# Mutating a minibinder against an Immunity protein 40 domain

The target is an Immunity protein 40 domain-containing protein from Ktedonobacterales.

Target sequence: MKFESLLERYHFDKYVLDVCIATIEQGGVTSKLDTHQFLSPIDAWAIPKYPDKTVILPPNADLKQALISFITCNEAYLLYSDCWLGTWIEPETHNCYLDIISLCFCLDEAVQRARALSLSAQRKIVALYDFKRGEAIYL

Starting binder sequence: MKKFSKMTKKEIEKEFEKAFEKEFEKGSKKTDKRMEKLYKKAPYLSEKQLESLADLVLRVSLEEFLVDFYAENPDLVSEKELEKYFDN

Folding the sequences together gives this model.
């Protein structure tokens, strides 16, 4: 194994660990796959851009393994410039959502886009995430 | 910090063993901190979830050590030596 491969393995494994810990501690996190950077609170809303690719985990699932699988299966999408990896533990069910999300900067547009996506996809989008307030908005 | 390019293979092995013992014999501060965060969630996590995440914590700690050790001399990385620490 060359040093560059070791470094890539380290950065990826550390990223997966950081996402898992933040998801457990904070109830969710949004991050960029190519930079491994976490999104700071901004005046924006998160929309599942590809709702048919969303993975929903029960409370006792192996989050680490599921996250690795989700990233591997959706790498091409997660590398799009407007796509982010989103994790969210729904408070009522304690299910963990793994999403490919995009940002919207107007709530009315976010709601309209989420509802339009729900009509065209097999999976209904049940919530948006409000980054400024740090809470979900149920549809 | 030593320049590995001017050392024999045996000298590099001795420096690796010395650094490894220093890092892990007394426990790594970063590893301990990561495990503390995980342990605080132990009543919330199942045994299987805890084991999966703890394995990742230990793996990241080892990878971080190897990256730090070879950072000044990346060409000296031995595939055979690294395979000892990463189950194939």
């Amino acid at each position: 194994m060359k040093f560059e491969s070791l470094l890539e393995r380290y950065h990826f494994d550390k990223y997966v660990l950081d996402v898992c810990i933040a998801t457990i501690e904070q109830g969710g996190v949004t991050s960029k796959l190519d930079t491994h950077q976490f999104l700071s609170p901004i005046d924006a809303w998160a929309i599942p851009k590809y709702p048919d690719k969303t993975v929903i985990l029960p409370p006792n699932a192996d989050l680490k393994q599921a996250l690795i699988s989700f990233i591997t299966c959706n790498e091409a999408y997660l590398l799009y410039s407007d796509c982010w990896l989103g994790t969210w533990i729904e408070p009522e069910t304690h299910n963990c959502y793994l999403d490919i999300i995009s940002l919207c900067f107007c709530l009315d547009e976010a709601v309209q886009r989420a509802r339009a996506l729900s009509l065209s996809a097999q999976r209904k989008i049940v919530a948006l995430y409000d980054f400024k307030r740090g809470e979900a908005i149920y549809l | 910090m030593k320049k590995f390019s001017k050392m024999t293979k045996k000298e590099i092995e001795k420096e690796f063993e010395k650094a490894f013992e220093k890092e892990f014999e007394k426990g790594s501060k970063k590893t301990d901190k990561r495990m503390e965060k995980l342990y605080k969630k132990a009543p919330y996590l199942s045994e299987k979830q805890l084991e999966s995440l703890a394995d990742l914590v230990l793996r990241v700690s080892l990878e971080e050590f190897l990256v730090d050790f070879y950072a000044e001399n990346p060409d000296l990385v031995s595939e055979k030596e690294l395979e000892k620490y990463f189950d194939n």

Every structure and outcome here is computed, so the effects on binding are informed guesses rather than measurements.

## Leucine in place of Phe86

What does leucine in place of Phe86 do in the binder's third helix? It is predicted to be neutral. The ring rests on the target's Met1, Leu6 and Arg9, whereas leucine only grazes the latter two. That packing seems dispensable, and the starting design remains the running best.

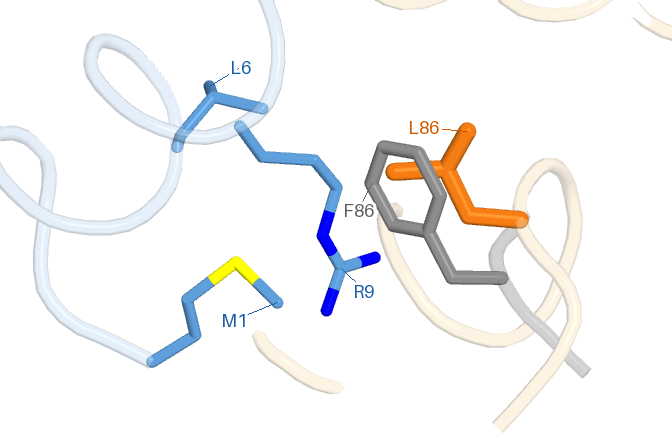
Leucine in place of Phe86, with the old side chain gray, the new one orange and the target's Met1, Leu6 and Arg9 blue. Only one of the repeated predictions is pictured each time, with dashes for its possible hydrogen bonds; the discussion ignores those that don't recur across predictions.

## Threonine in place of Tyr70

How does threonine in place of Tyr70, in the second helix, fare? The modelled interface is about as good. Threonine loses tyrosine's contact with the target's Phe3, and binder residues Pro74 and Val77 leave that ring too. Binder Glu79 shifts its backbone-directed hydrogen bond from the target's Met1 to Leu6, perhaps compensating.

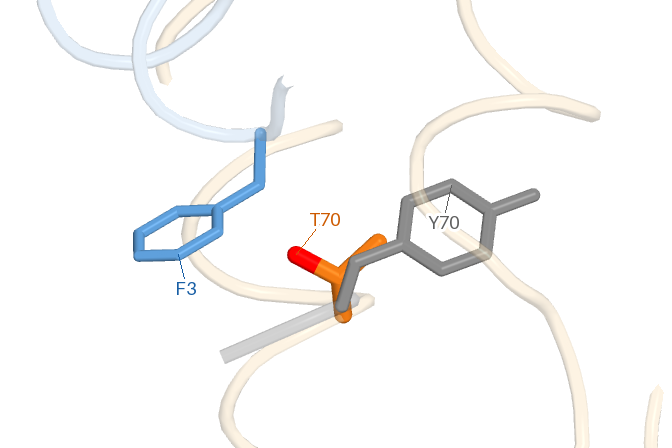
Threonine in place of Tyr70, beside the target's Phe3.

## Lysines in place of Glu36 and Glu64

What follows from lysines in place of both Glu36 and Glu64? The mutant is a better predicted binder and becomes the running best, so both lysines carry forward. Position 36, in the first helix, makes no lasting target contact either way. Position 64, in the second, gives up a hydrogen bond to the target's Tyr10 but still lies against it.

Elsewhere, binder Leu38 gains the target's Ile24 and Glu25, and binder Tyr44 gains His94, while some contacts at Phe3 and Met1 lapse. The charge reversals may reseat the binder, but neither can be credited alone.

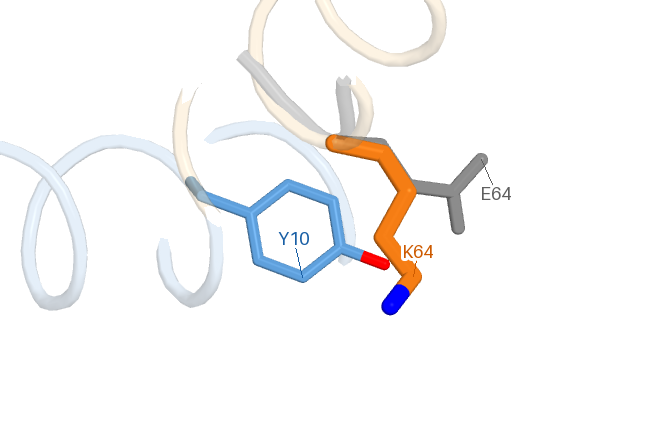
Lysine in place of Glu64, beside the target's Tyr10.

## Tyrosine in place of Leu82

What happens with tyrosine in place of Leu82, in the third helix? The mutation is predicted to be harmless. Leucine touches only the target's Met1, while the larger ring also reaches Leu6 and Arg9. Binder Glu63 loses its packing on Arg9, however, so contact may simply be redistributed.

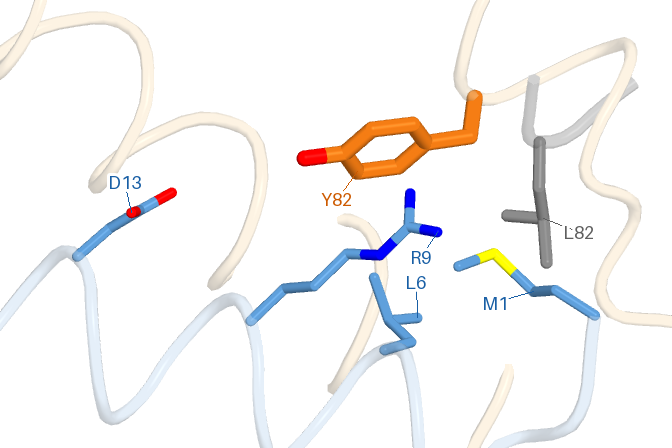
Tyrosine in place of Leu82, with the target's Met1, Leu6, Arg9 and Asp13.

## Serine in place of Glu79, leucine in place of Phe86

How does the third helix take serine in place of Glu79 and leucine in place of Phe86? The calculation is indifferent. Glu79 packs on the target's Met1 and shares a backbone hydrogen bond with it, whereas serine merely brushes Lys2 and Phe3. Leu86 keeps the target's Arg9 but loses Leu6. This hold on the start of the target's chain appears to matter little.

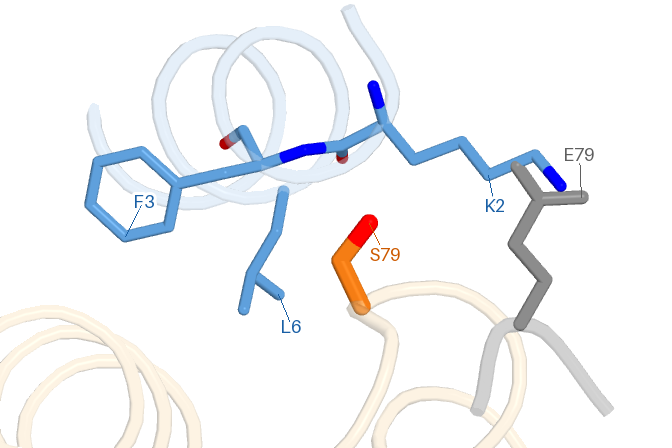
Serine in place of Glu79 near the target's Lys2, Phe3 and Leu6, with the old binder laid onto the new pose.

## Phenylalanine in place of Lys64, glutamine in place of Asn88

What about phenylalanine in place of the binder's Lys64, with glutamine in place of Asn88? The pair is predicted to be neutral. Phenylalanine lies against the target's Tyr10 as lysine's hydrocarbon stem does, and neither amide at the binder's tip settles on the target. A positive charge at 64 therefore seems optional.

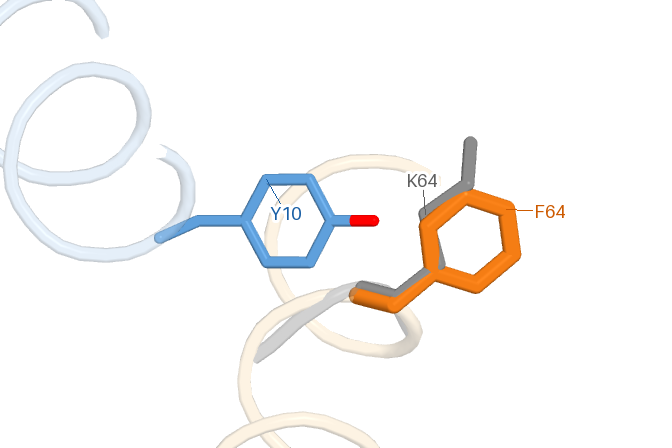
Phenylalanine in place of Lys64, beside the target's Tyr10.

## Methionine in place of Glu63, histidine in place of Asn88

What comes of methionine in place of Glu63 and histidine in place of Asn88? The modelled interface holds level. From the second helix, Glu63 packs on the target's Arg9, Tyr10 and Asp13, close to the aspartate's like charge. Methionine keeps the packing without the charge, and position 88 stays out of contact. Any repulsion may be mild, or offset by attraction to Arg9.

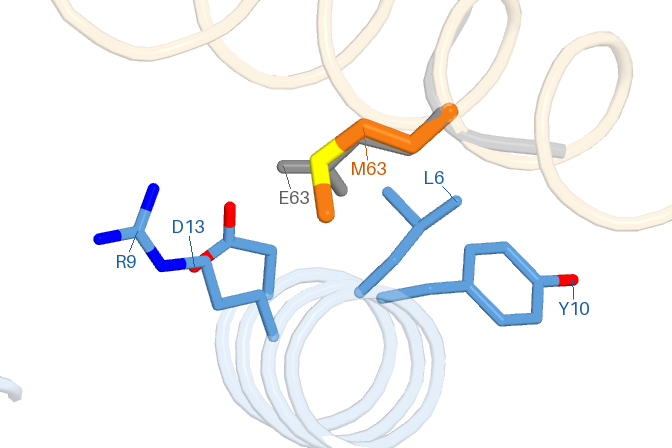
Methionine in place of Glu63, with the target's Leu6, Arg9, Tyr10 and Asp13.

## Leucine in place of Phe86, with both lysines present

How does leucine in place of Phe86 behave alone in the running best? It is again predicted to be harmless. The ring touches the target's Leu6 and Arg9, and leucine touches Met1 and Arg9, suggesting a surface with no strict shape requirement.

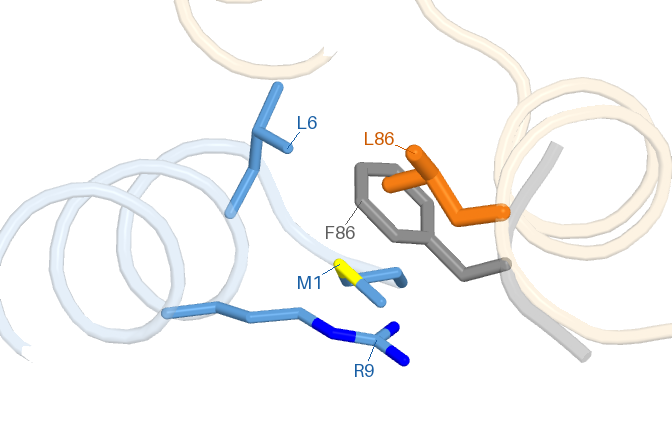
Leucine in place of Phe86, with the target's Met1, Leu6 and Arg9.

## Asparagine in place of Leu66

What does asparagine in place of Leu66 do in the second helix? It is neither favored nor disfavored by the calculation. The polar amide still meets the target's Leu6, although binder Glu63 leaves Arg9 and Glu79 leaves Met1. The leucine-to-leucine pairing looks less valuable than its hydrophobic chemistry suggests.

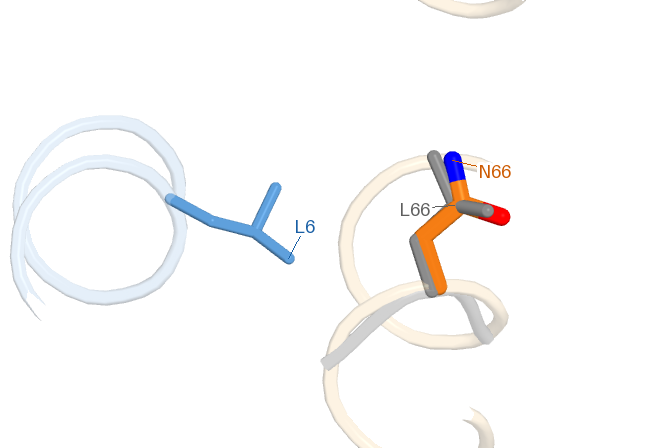
Asparagine in place of Leu66, beside the target's Leu6.

## Isoleucines in place of Leu53 and Arg59

How does the second helix respond to isoleucines in place of Leu53 and Arg59? Predicted binding is about unchanged. Leu53 sits on the target's Cys20, whereas isoleucine, branching nearer the backbone, only skims Leu17, Ile21 and Ile24. Ile59 removes a positive charge near the target's Arg9 and hardly touches Asp13. Looser packing and reduced repulsion could cancel, or both could be unimportant.

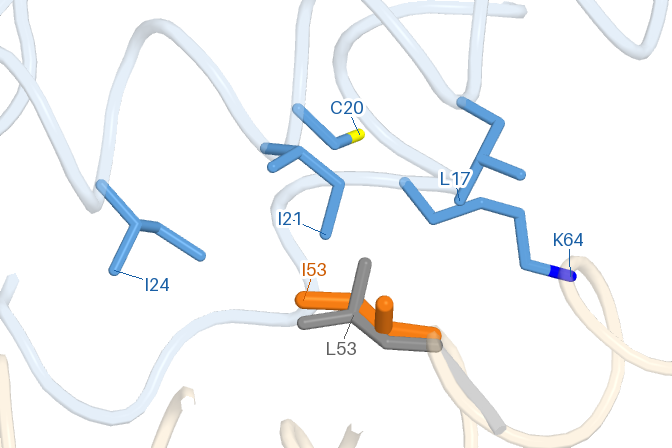
Isoleucine in place of Leu53, with the target's Leu17, Cys20, Ile21, Ile24 and Lys64.

## Asparagine in place of Val57, alanine in place of Glu63

What results from asparagine in place of Val57 and alanine in place of Glu63? Together they are predicted to be neutral. Asparagine preserves valine's contact with the target's Leu17, while alanine retains Tyr10 but falls short of Arg9 and Asp13. New contacts, from binder Arg34 to the target's Ile21 and from binder Glu83 to Met1, may make up the difference.

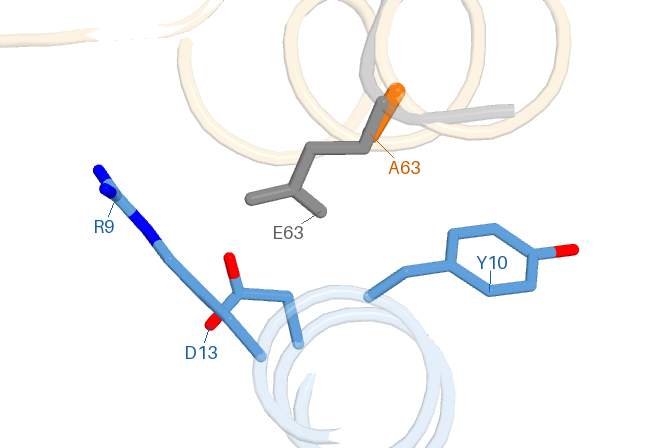
Alanine in place of Glu63, with the target's Arg9, Tyr10 and Asp13.

## Phenylalanine in place of Leu38, isoleucine in place of Glu63

Where do phenylalanine in place of Leu38 and isoleucine in place of Glu63 lead? The mutant is a comparable predicted binder. On the first helix, the ring adds the target's Ile21 to leucine's partners, Ile24 and Glu25. Ile63 keeps only Tyr10, which binder Val60 stops touching. A gain at one end may balance a loss at the other.

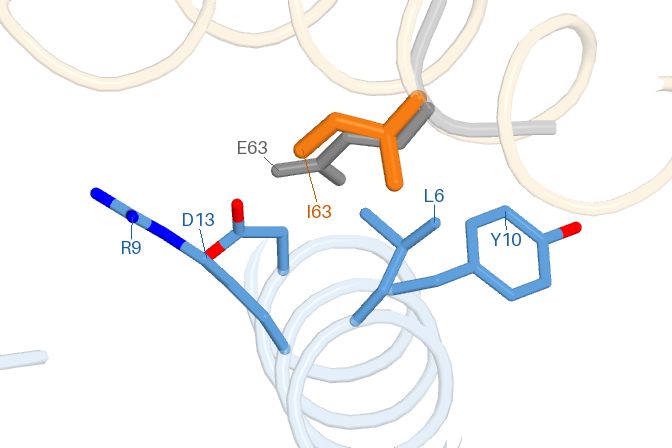
Isoleucine in place of Glu63, with the target's Leu6, Arg9, Tyr10 and Asp13.

## Valine in place of Leu38, glutamine in place of Asn88

And valine in place of Leu38, with glutamine in place of Asn88? These mutations are predicted to be harmless. The shorter valine loses the target's Glu25 but keeps Ile24, and position 88 again has no stable partner. Position 38 seems to accept hydrophobic side chains of quite different sizes.

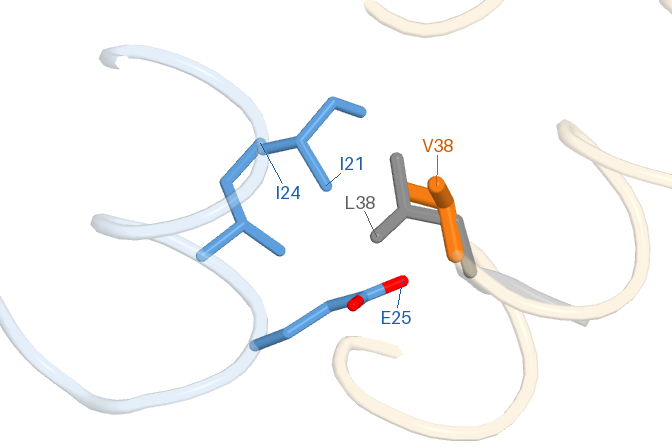
Valine in place of Leu38, with the target's Ile21, Ile24 and Glu25.

## Tyrosines in place of Arg59 and Phe86

What is the effect of tyrosines in place of Arg59 and Phe86? The modelled interface neither improves nor deteriorates. Tyr59 removes the like charge near the target's Arg9 and packs on Asp13, which binder Leu56 relinquishes. Tyr86 leaves the target's Leu6 and Arg9 altogether, a further sign that this position contributes little.

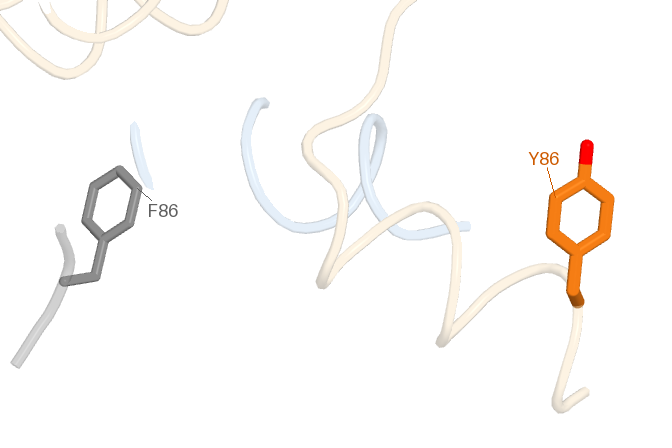
Tyrosine in place of Phe86, with the old binder laid onto the new pose and no target residue near enough to draw.

## Alanine in place of Leu66

How does alanine in place of Leu66 fare? It is predicted to be beneficial, and the mutant becomes the running best. Alanine scarcely reaches the target's Leu6, on which leucine packs. Binder Glu63 now meets Leu6, and Pro74 and Val77 return to the target's Phe3, although Ala71 leaves it.

Removing bulk may let the surrounding residues settle more comfortably. That would fit the neutral result for asparagine, which is nearer leucine's size and still occupies the contact.

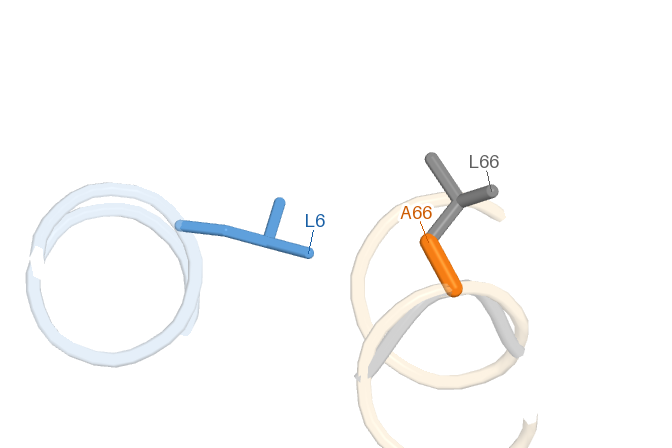
Alanine in place of Leu66, beside the target's Leu6.

## Arginine in place of Leu53, asparagine in place of Glu63

What happens with arginine in place of Leu53 and asparagine in place of Glu63? The mutant is a far poorer predicted binder and is set aside. It cannot be placed reliably on the target, so its contacts are unknown. Beforehand, Leu53 covers the target's Cys20, and Glu63 meets Leu6, Arg9, Tyr10 and Asp13.

Arginine is the likelier cause, since it brings a long, charged group to a hydrophobic patch, and earlier mutants tolerate methionine, alanine and isoleucine at 63. Neither mutation is tested alone, however.

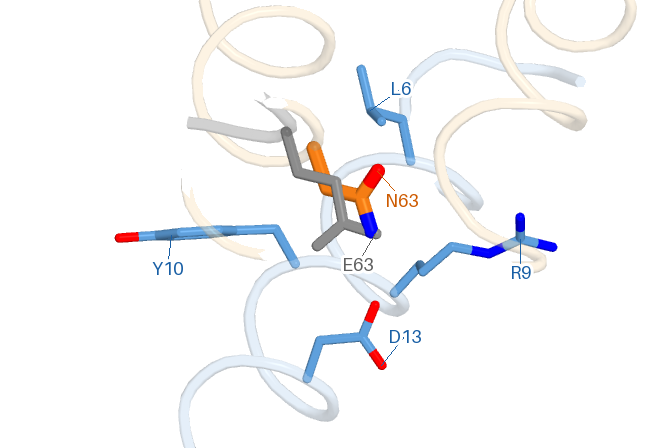
Asparagine in place of Glu63 near the target's Leu6, Arg9, Tyr10 and Asp13, with the mutant laid onto the earlier design's pose.

## What the predictions favor

The best design carries lysines in place of Glu36 and Glu64, and alanine in place of Leu66. It is a far better predicted binder than the start, with a confidently modelled interface.

Final sequence: MKKFSKMTKKEIEKEFEKAFEKEFEKGSKKTDKRMKKLYKKAPYLSEKQLESLADLVLRVSLEKFAVDFYAENPDLVSEKELEKYFDN

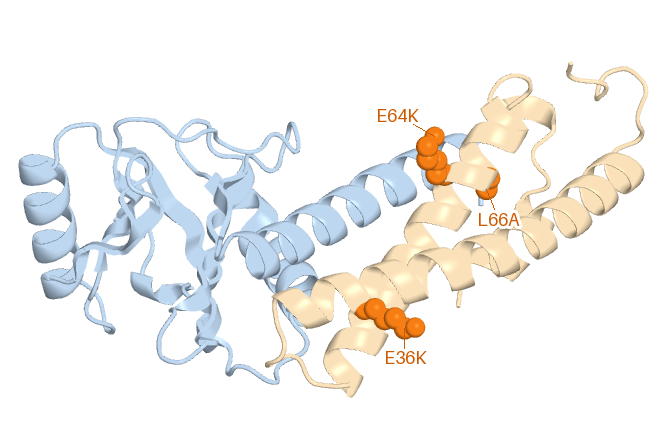
The final complex, with the target pale blue, the binder pale orange and the side chains that differ from the start as orange spheres.

The binder's second helix carries most of the modelled interface. Its hydrophobic Leu53, Leu56, Val57, Val60 and Val67 cover a target strip including Phe3, Leu6, Leu7, Tyr10, Val16, Leu17 and Cys20. At one end, binder Gln49 hydrogen-bonds to the backbone of the target's Pro59 and Ala61, and binder Ser52 to the target's Asp62 and Lys64. Of these binder positions, only 53 and 57 are varied, so the importance of the others is inferred from structure.

The predictions favor keeping that hydrophobic face and its polar anchors, with a small side chain at binder position 66 and the lysine pair at 36 and 64, though phenylalanine also serves at 64. Hydrophobic residues of several sizes suit 38, beside the target's Ile24. Positions 59, 70, 79, 82, 86 and 88 tolerate the substitutions tried, and added aromatic bulk brings no predicted gain. The combination to avoid is arginine at 53 with asparagine at 63, most plausibly because the patch around the target's Cys20 needs a nonpolar partner.